The target was a RelE/ParE family toxin from a type II toxin-antitoxin system of Parabacteroides. Its site spanned a helical surface and a neighboring strand, and the binder was a nanobody.

Target sequence: METLTVRWNNDASDKFIELAQWFETHMGEKAANKFIEGIMHSIELLTTNPQLGFVEPELSGRSKQYRAIIEHKRYKIIYFVENDAIHIADIWNCLQDNSNSKIK

Starting nanobody: QVQLVESGGGLVQAGDSLRLSCAASGLTNGYLFMGWFRQAPGREREFVASIFSSGTIRYGTDSVKGRFAISRDNAKNTMYLQMNSLKPEDTAVYYCAALIPASDGDADLYWGQGTQVTVSS

In silico complex, binder last:
């Protein structure tokens, strides 16, 4: 079984670090731990099932076909598949306003 | 090319200690995140412990708090998991993961091959 490699956009990796801290501050230590566990679990699923997420309607008409997967009703992983890799483009906190996403 | 190699696993008795190592080679720009995950037979992979580039440390489950300690030796690019007072429920394959900056500003996620820890009662 072949698995896809995973590349994180610079903004996405920054968001991962920022959200781990945000969840700890606003939701407690257990929420931050669940976020870390959930991100890694979701990415593992995507490496063997790249079409698992849904096409993200809020990003229609952008330069890539962005897809999303929701984990535990707390965050949405925004990604696209290109060059035999999963590209993590952003992580949206479902408990925050994401209207200022930098996705193009 | 970055590679992660786990070591230090084995068969031990309940109450024993083990120290796992995750040696990272090919690093030129440090790391953003390094962590330990484990997977017991028939179960999903679970978060055990992590250390961020800021030095922030987190532990995933209450059952490992106070028994396990994560640390990193930056000079050797090696992350450690000290596991004390081991219990049969700690039996699992332990994996390290790292999110490593690439030269183009993005980051790549790497996993090691895993090391088996077996705790007999």
């Amino acid at each position: 079984m072949e698995t896809l490699t995973v590349r994180w956009n610079n903004d996405a990796s920054d968001k991962f670090i920022e959200l781990a801290q945000w969840f700890e501050t606003h939701m407690g230590e257990k929420a931050a731990n669940k976020f870390i566990e959930g991100i890694m679990h979701s990415i593992e699923l995507l490496t063997t099932n790249p079409q698992l997420g849904f096409v993200e309607p809020e990003l229609s008409g952008r330069s890539k076909q962005y897809r999303a997967i929701i984990e535990h009703k707390r965050y949405k992983i925004i990604y696209f598949v290109e060059n035999d890799a999963i590209h993590i483009a952003d992580i949206w906190n479902c408990l925050q306003d994401n209207s200022n996403s930098k996705i193009k | 090319q970055v590679q992660l190699v786990e070591s230090g696993g084995g068969l031990v008795q309940a109450g024993d200690s083990l120290r796992l190592s995750c040696a990272a080679s090919g690093l030129t720009n440090g790391y953003l995140f390094m962590g330990w995950f484990r997977q017991a037979p028939g179960r999903e992979r679970e978060f055990v412990a992590s250390i961020f580039s800021s030095g922030t440390i987190r532990y995933g489950t209450d059952s490992v708090k106070g028994r396990f300690a994560i640390s990193r030796d930056n000079a050797k690019n090696t992350m450690y998991l000290q596991m004390n007072s081991l219990k049969p429920e700690d039996t699992a394959v332990y994996y390290c993961a790292a999110l490593i900056p690439a030269s183009d500003g993005d980051a790549d996620l790497y996993w090691g091959q895993g090391t088996q820890v077996t705790v007999s009662s």

All structures and binding effects here were predicted by computation, not measured in a laboratory. Numbering is sequential along each chain, not an antibody scheme. Each mutant was built on and compared with the template, the best design so far. Changes always refer to the binder.

## Mutant 1

Applied to the template, F33V+Y59L was predicted to disfavor binding strongly. In CDR1, Phe33 had packed against target Phe16, Ile36 and Met40, while the backbone of CDR2 Tyr59 hydrogen-bonded to target Asn33. The mutant could not be placed reliably. Valine may have been too short for that hydrophobic patch, though neither change was tested alone.

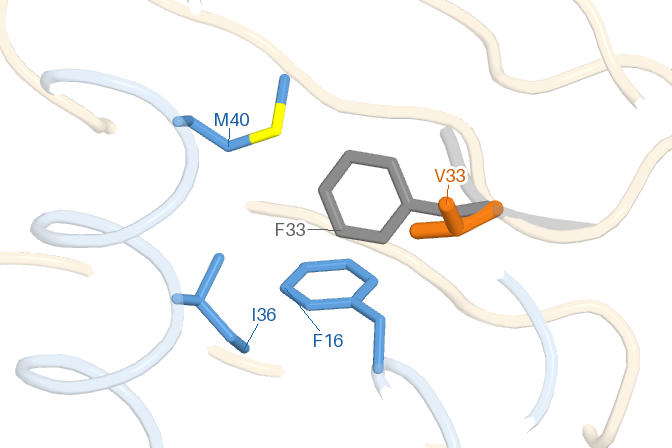
F33V beside target Phe16, Ile36 and Met40, with the old side chain gray, the new one orange and target residues blue. The close-ups each come from a single predicted structure, whose polar contacts are dashed; only those that persist from model to model count as bonds in the text.

## Mutant 2

Bearing L32K+D108E, the binder had about the same predicted strength. CDR1 Leu32 had only grazed target Ser13 and Ile17; lysine packed against both, hydrogen-bonded to Asn10 and Ser13, and formed a salt bridge with Asp14. CDR3 Glu108 kept aspartate's bridge to target Arg7 and added packing. Binder Asp106 lost contacts, perhaps offsetting these gains.

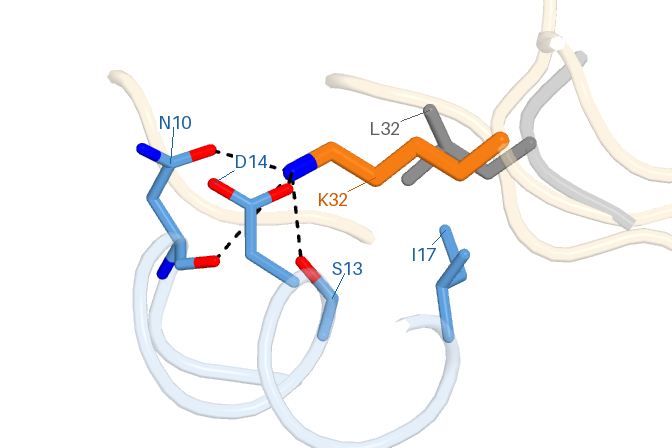
L32K with target Asn10, Ser13, Asp14 and Ile17.

## Mutant 3

F33L+R58Y left the modelled hold on the target looser. Leu33 retained only a faint contact with target Phe16. In CDR2, Tyr58 replaced arginine's salt bridge to target Glu24 with a hydrogen bond and spread onto Ala32, Asn33 and Ile36. That wider footprint apparently did not repay the lost ring and charge.

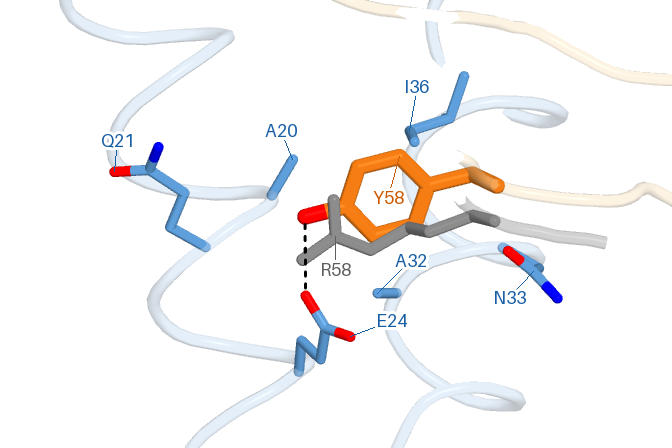
R58Y with target Glu24, Ala32, Asn33 and Ile36.

## Mutant 4

With R58S+D104Y, the complex was expected to form far less readily. Arg58 had paired with target Glu24, and CDR3 Asp104 with target Arg7. No dependable pose emerged, plausibly because both replacements were neutral and could not sustain those salt bridges.

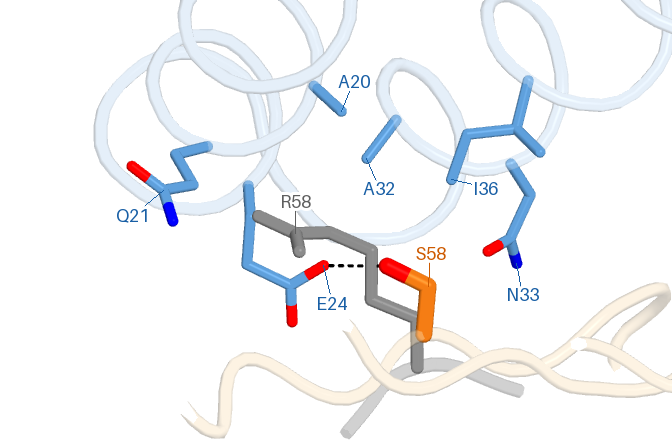
R58S near target Ala20, Gln21 and Glu24.

## Mutant 5

Versus the template, S50T+L99I was predicted to be much the weaker binder. CDR2 Thr50, like serine, scarcely reached target Ile36. CDR3 Ile99 kept leucine's packing on target Trp8 and added Phe16, while binder Phe33 lost target Met40. These small shifts did not explain so large a drop.

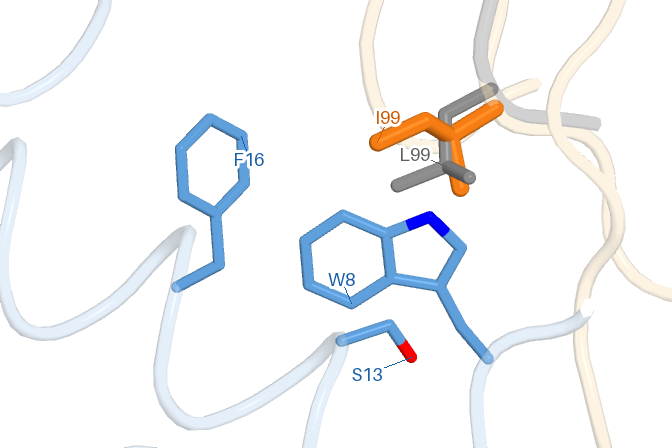
L99I with target Trp8, Ser13 and Phe16.

## Mutant 6

The F33M+A107S form gripped far less tightly in the model and had no trustworthy pose. CDR3 Ala107 had made a backbone hydrogen bond with target Trp8, which serine could in principle keep. Losing the Phe33 ring from the hydrophobic patch was again a suspect, though an unproven one.

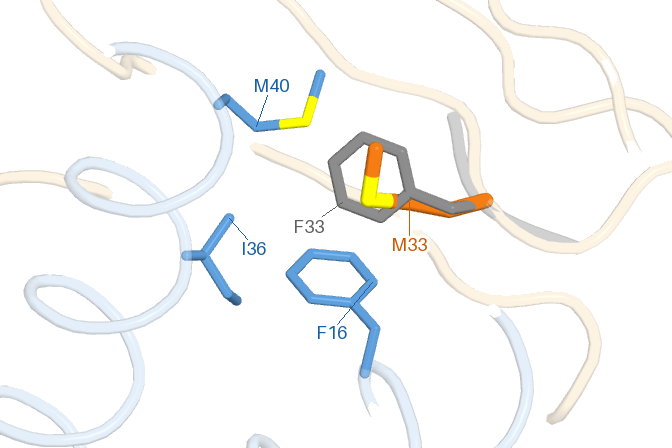
F33M with target Phe16, Ile36 and Met40.

## Mutant 7

S50A+L99W was computed to disfavor binding heavily. Ser50 had lain at the fringe of target Ile36, and Leu99 against target Trp8. The mutant's placement was uncertain; the bulky indole may have crowded the Trp8 region, or the serine hydroxyl may have supported the binder's own structure.

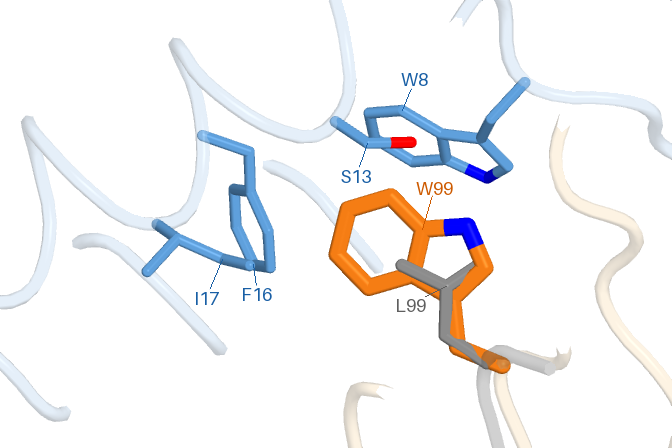
L99W with target Trp8, Ser13, Phe16 and Ile17.

## Mutant 8

Bearing L109T, the binder was predicted to bind more strongly. CDR3 Leu109 had packed on target Val6 and Met40. Threonine kept the backbone bond to Val6, packed on Ile43 instead and added a hydrogen bond to Trp8. A small, branched side chain with a hydroxyl seemed suited to this partly polar spot. Binder Arg58 also gained a hydrogen bond to target Gln21. This mutant became the template.

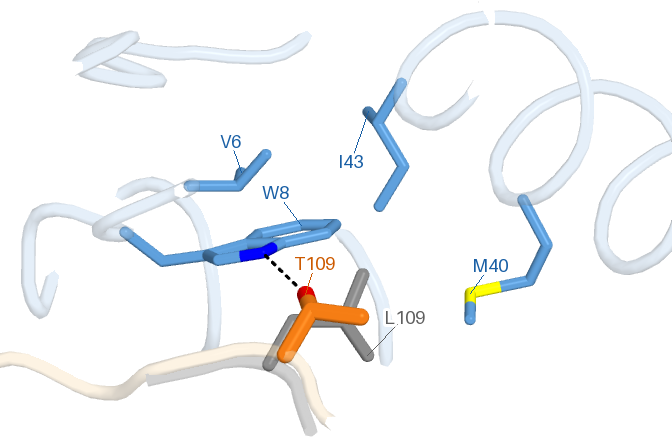
L109T with target Val6, Trp8, Met40 and Ile43.

## Mutant 9

L99I+T109L loosened the predicted hold. Ile99 kept target Trp8 and Phe16 but traded Ser13 for Met40. The restored Leu109 regained Met40 while giving up Ile43 and the Trp8 hydrogen bond. Given mutant 8, this reversion was the likelier cause.

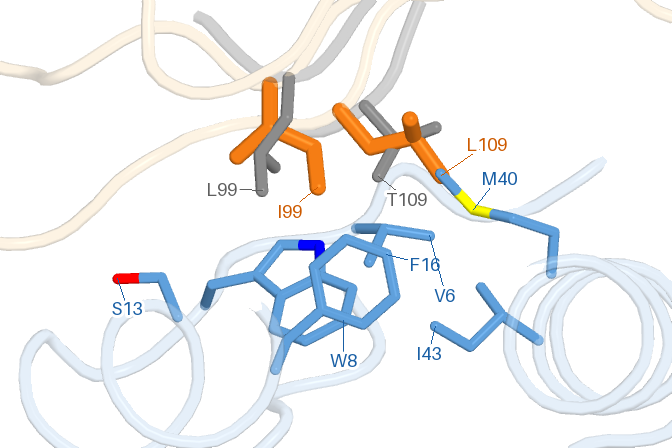
T109L and L99I with target Val6, Trp8, Phe16, Met40 and Ile43.

## Mutant 10

With L32M+G105S, the modelled complex formed much less readily. Met32 packed on target Ser13 and Ile17, which leucine had only brushed, and CDR3 Ser105 turned a faint contact with target Asn10 into a backbone bond. Binder Arg58 lost its bond to target Gln21, but the contacts gave no clear reason for such a decline.

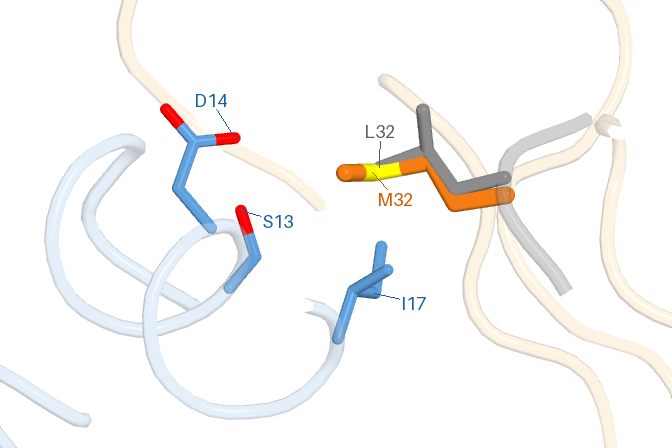
L32M with target Ser13, Asp14 and Ile17.

## Mutant 11

Against the template, A102S+A107L was probably a far weaker binder, by prediction. CDR3 Ala102 had made no lasting target contact, whereas Ala107 had bonded to the backbone of target Trp8. No reliable complex was obtained. Either change might have disturbed the loop's shape.

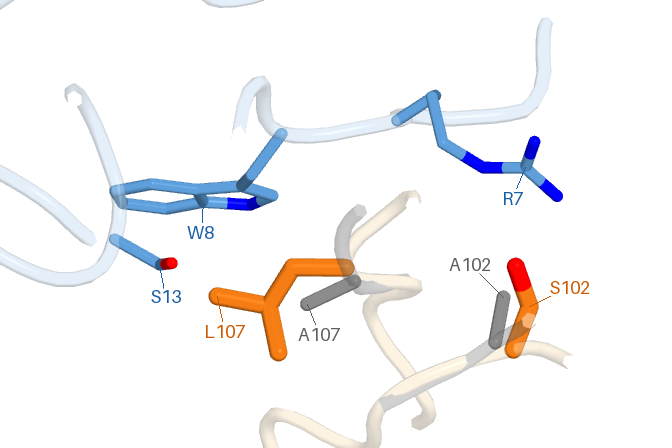
A107L and A102S laid onto the template's pose, near target Arg7, Trp8 and Ser13.

## Mutant 12

The A107Y form was expected to grip about as tightly. Tyrosine preserved the backbone bond with target Trp8 and added packing on Ser13, while binder Arg58 lost contacts with target Gln21 and Glu24. Position 107 evidently had room for a ring, so bulk alone was unlikely to explain mutant 11.

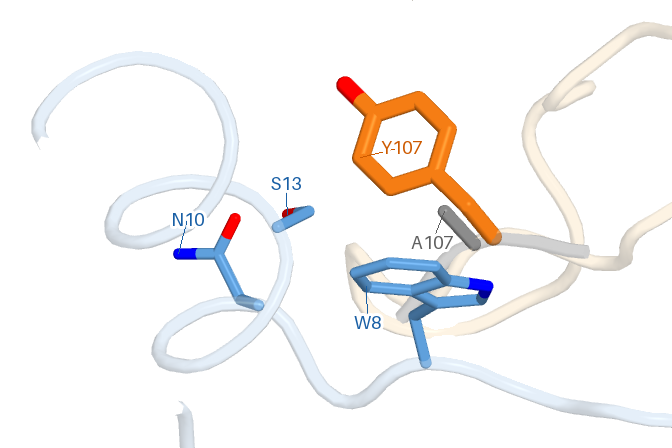
A107Y with target Trp8, Asn10 and Ser13.

## Mutant 13

G105N+D106G was roughly binding-neutral in the model. Both new CDR3 residues hydrogen-bonded to target Asn10, but the packing of Asp106 on target Arg7 and Trp8 disappeared. The exchange seemed even, and the template stayed.

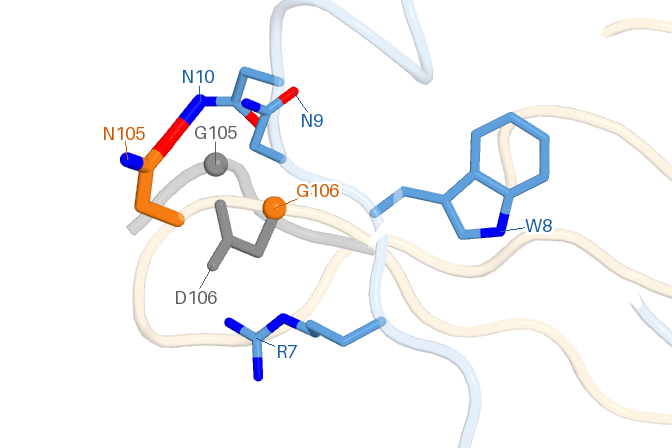
D106G and G105N with target Arg7, Trp8, Asn9 and Asn10.

## Mutant 14

Bearing D106E, the binder had essentially unchanged predicted strength. The longer acid formed a salt bridge with target Arg7 but left Trp8. Binder Asp104 and Asp108 already paired with that arginine, so further negative charge may have had little to add.

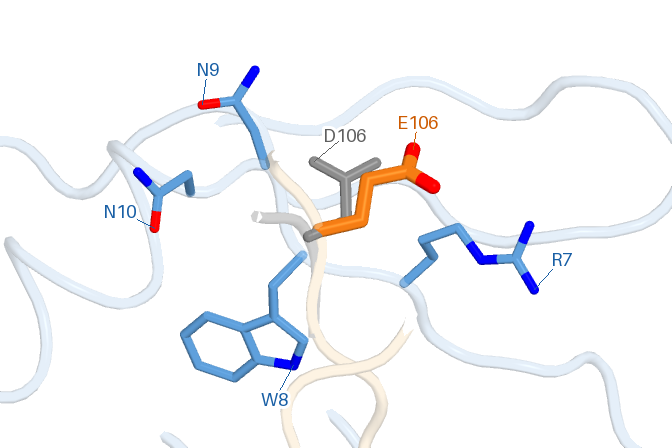
D106E with target Arg7, Trp8 and Asn10.

## Mutant 15

L99I+D108E left the computed hold tighter. Ile99 stayed on target Trp8 and Phe16 but dropped Ser13. Glu108 kept the salt bridge to target Arg7 and, being longer, also packed against it. Each change had appeared earlier with other partners and without benefit, so neither could be credited alone. Both entered the template.

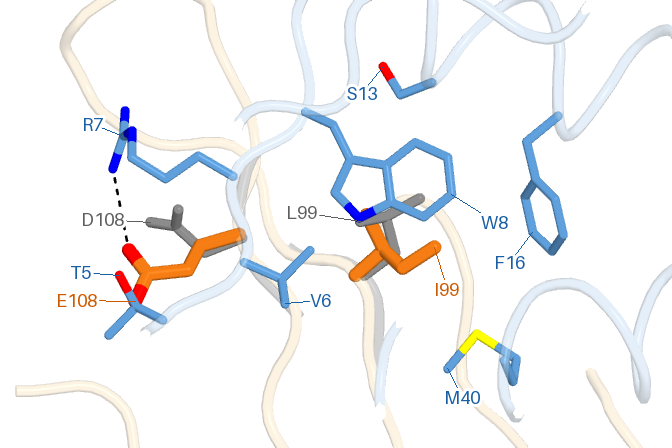
L99I and D108E with target Arg7, Trp8, Ser13 and Phe16.

## Mutant 16

With F52V+Y59T, the complex was predicted to form more readily. CDR2 Phe52 had touched target Phe16, Ile17 and Ile36; valine kept only Ile17. Thr59 retained the backbone bond to target Asn33, and binder Arg58 shifted its packing from target Glu24 to Ala20. Smaller side chains may have let CDR2 settle better, though the contacts did not establish this. Both changes were carried forward.

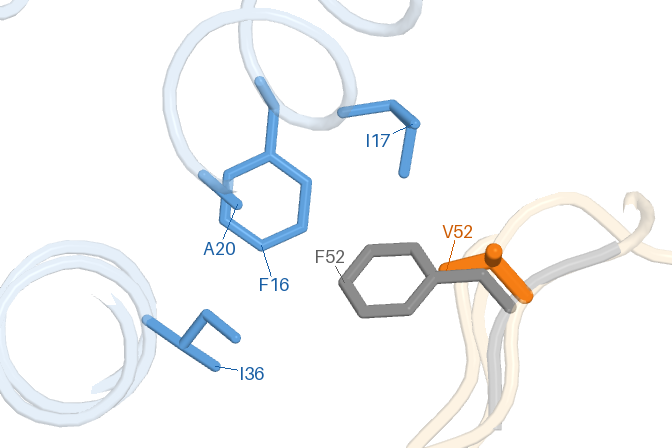
F52V with target Phe16, Ile17, Ala20 and Ile36.

## Mutant 17

Versus the template, D106L+T109M was predicted to be the weaker binder. Leu106 packed on target Arg7, where aspartate had rested on Trp8. Met109 packed more widely than threonine, reaching target Trp8 and Met40, but lost the Trp8 hydrogen bond. As with leucine at 109, hydrophobic bulk seemed a poor substitute, although D106L may have contributed.

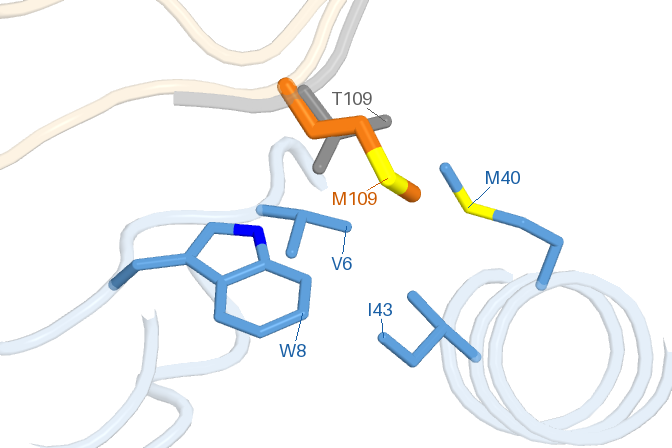
T109M with target Val6, Trp8, Met40 and Ile43.

## The design and its target

The best design was mutant 16, carrying F52V+Y59T+L99I+D108E+L109T. It was predicted to bind far better than the starting nanobody, with a confidently modelled interface.

Final sequence: QVQLVESGGGLVQAGDSLRLSCAASGLTNGYLFMGWFRQAPGREREFVASIVSSGTIRTGTDSVKGRFAISRDNAKNTMYLQMNSLKPEDTAVYYCAAIIPASDGDAETYWGQGTQVTVSS

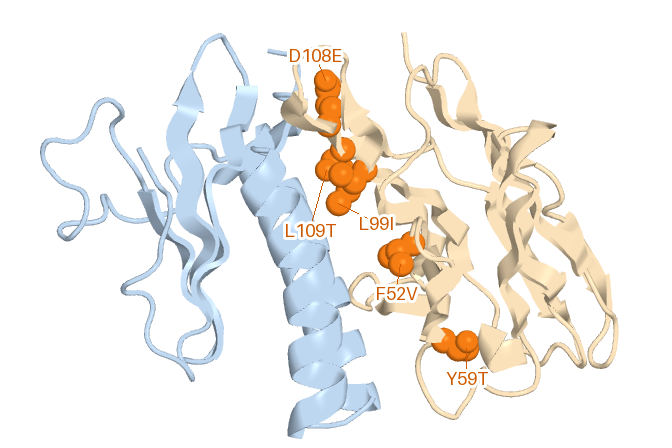
The final complex, with the target pale blue, the binder pale orange and side chains that differ from the start as orange spheres.

The predictions favored a hydrophobic center, with binder Phe33 on target Phe16 and Ile36, and Ile99 on target Trp8 and Phe16. Framework Phe47 covered target Ile36, and Phe37 and Trp111 covered target Met40, though these were never varied.

Along the target strand, they favored backbone bonds from binder 107 and 109 to Trp8 and Val6, with threonine at 109 as the one individually demonstrated gain. Complementary charges flanked the center: binder Asp104 and Glu108 at target Arg7, and binder Arg58 and Lys65 at target Glu24 and Glu29. The smaller valine and threonine were preferred, as a pair, at binder 52 and 59.

On evidence from paired changes, the predictions argued against replacing binder Phe33 or Arg58, altering Ser50, or placing tryptophan at 99. They also disfavored larger hydrophobic residues at 109. Extra contacts from binder 32 and 105 to 107 brought no predicted gain.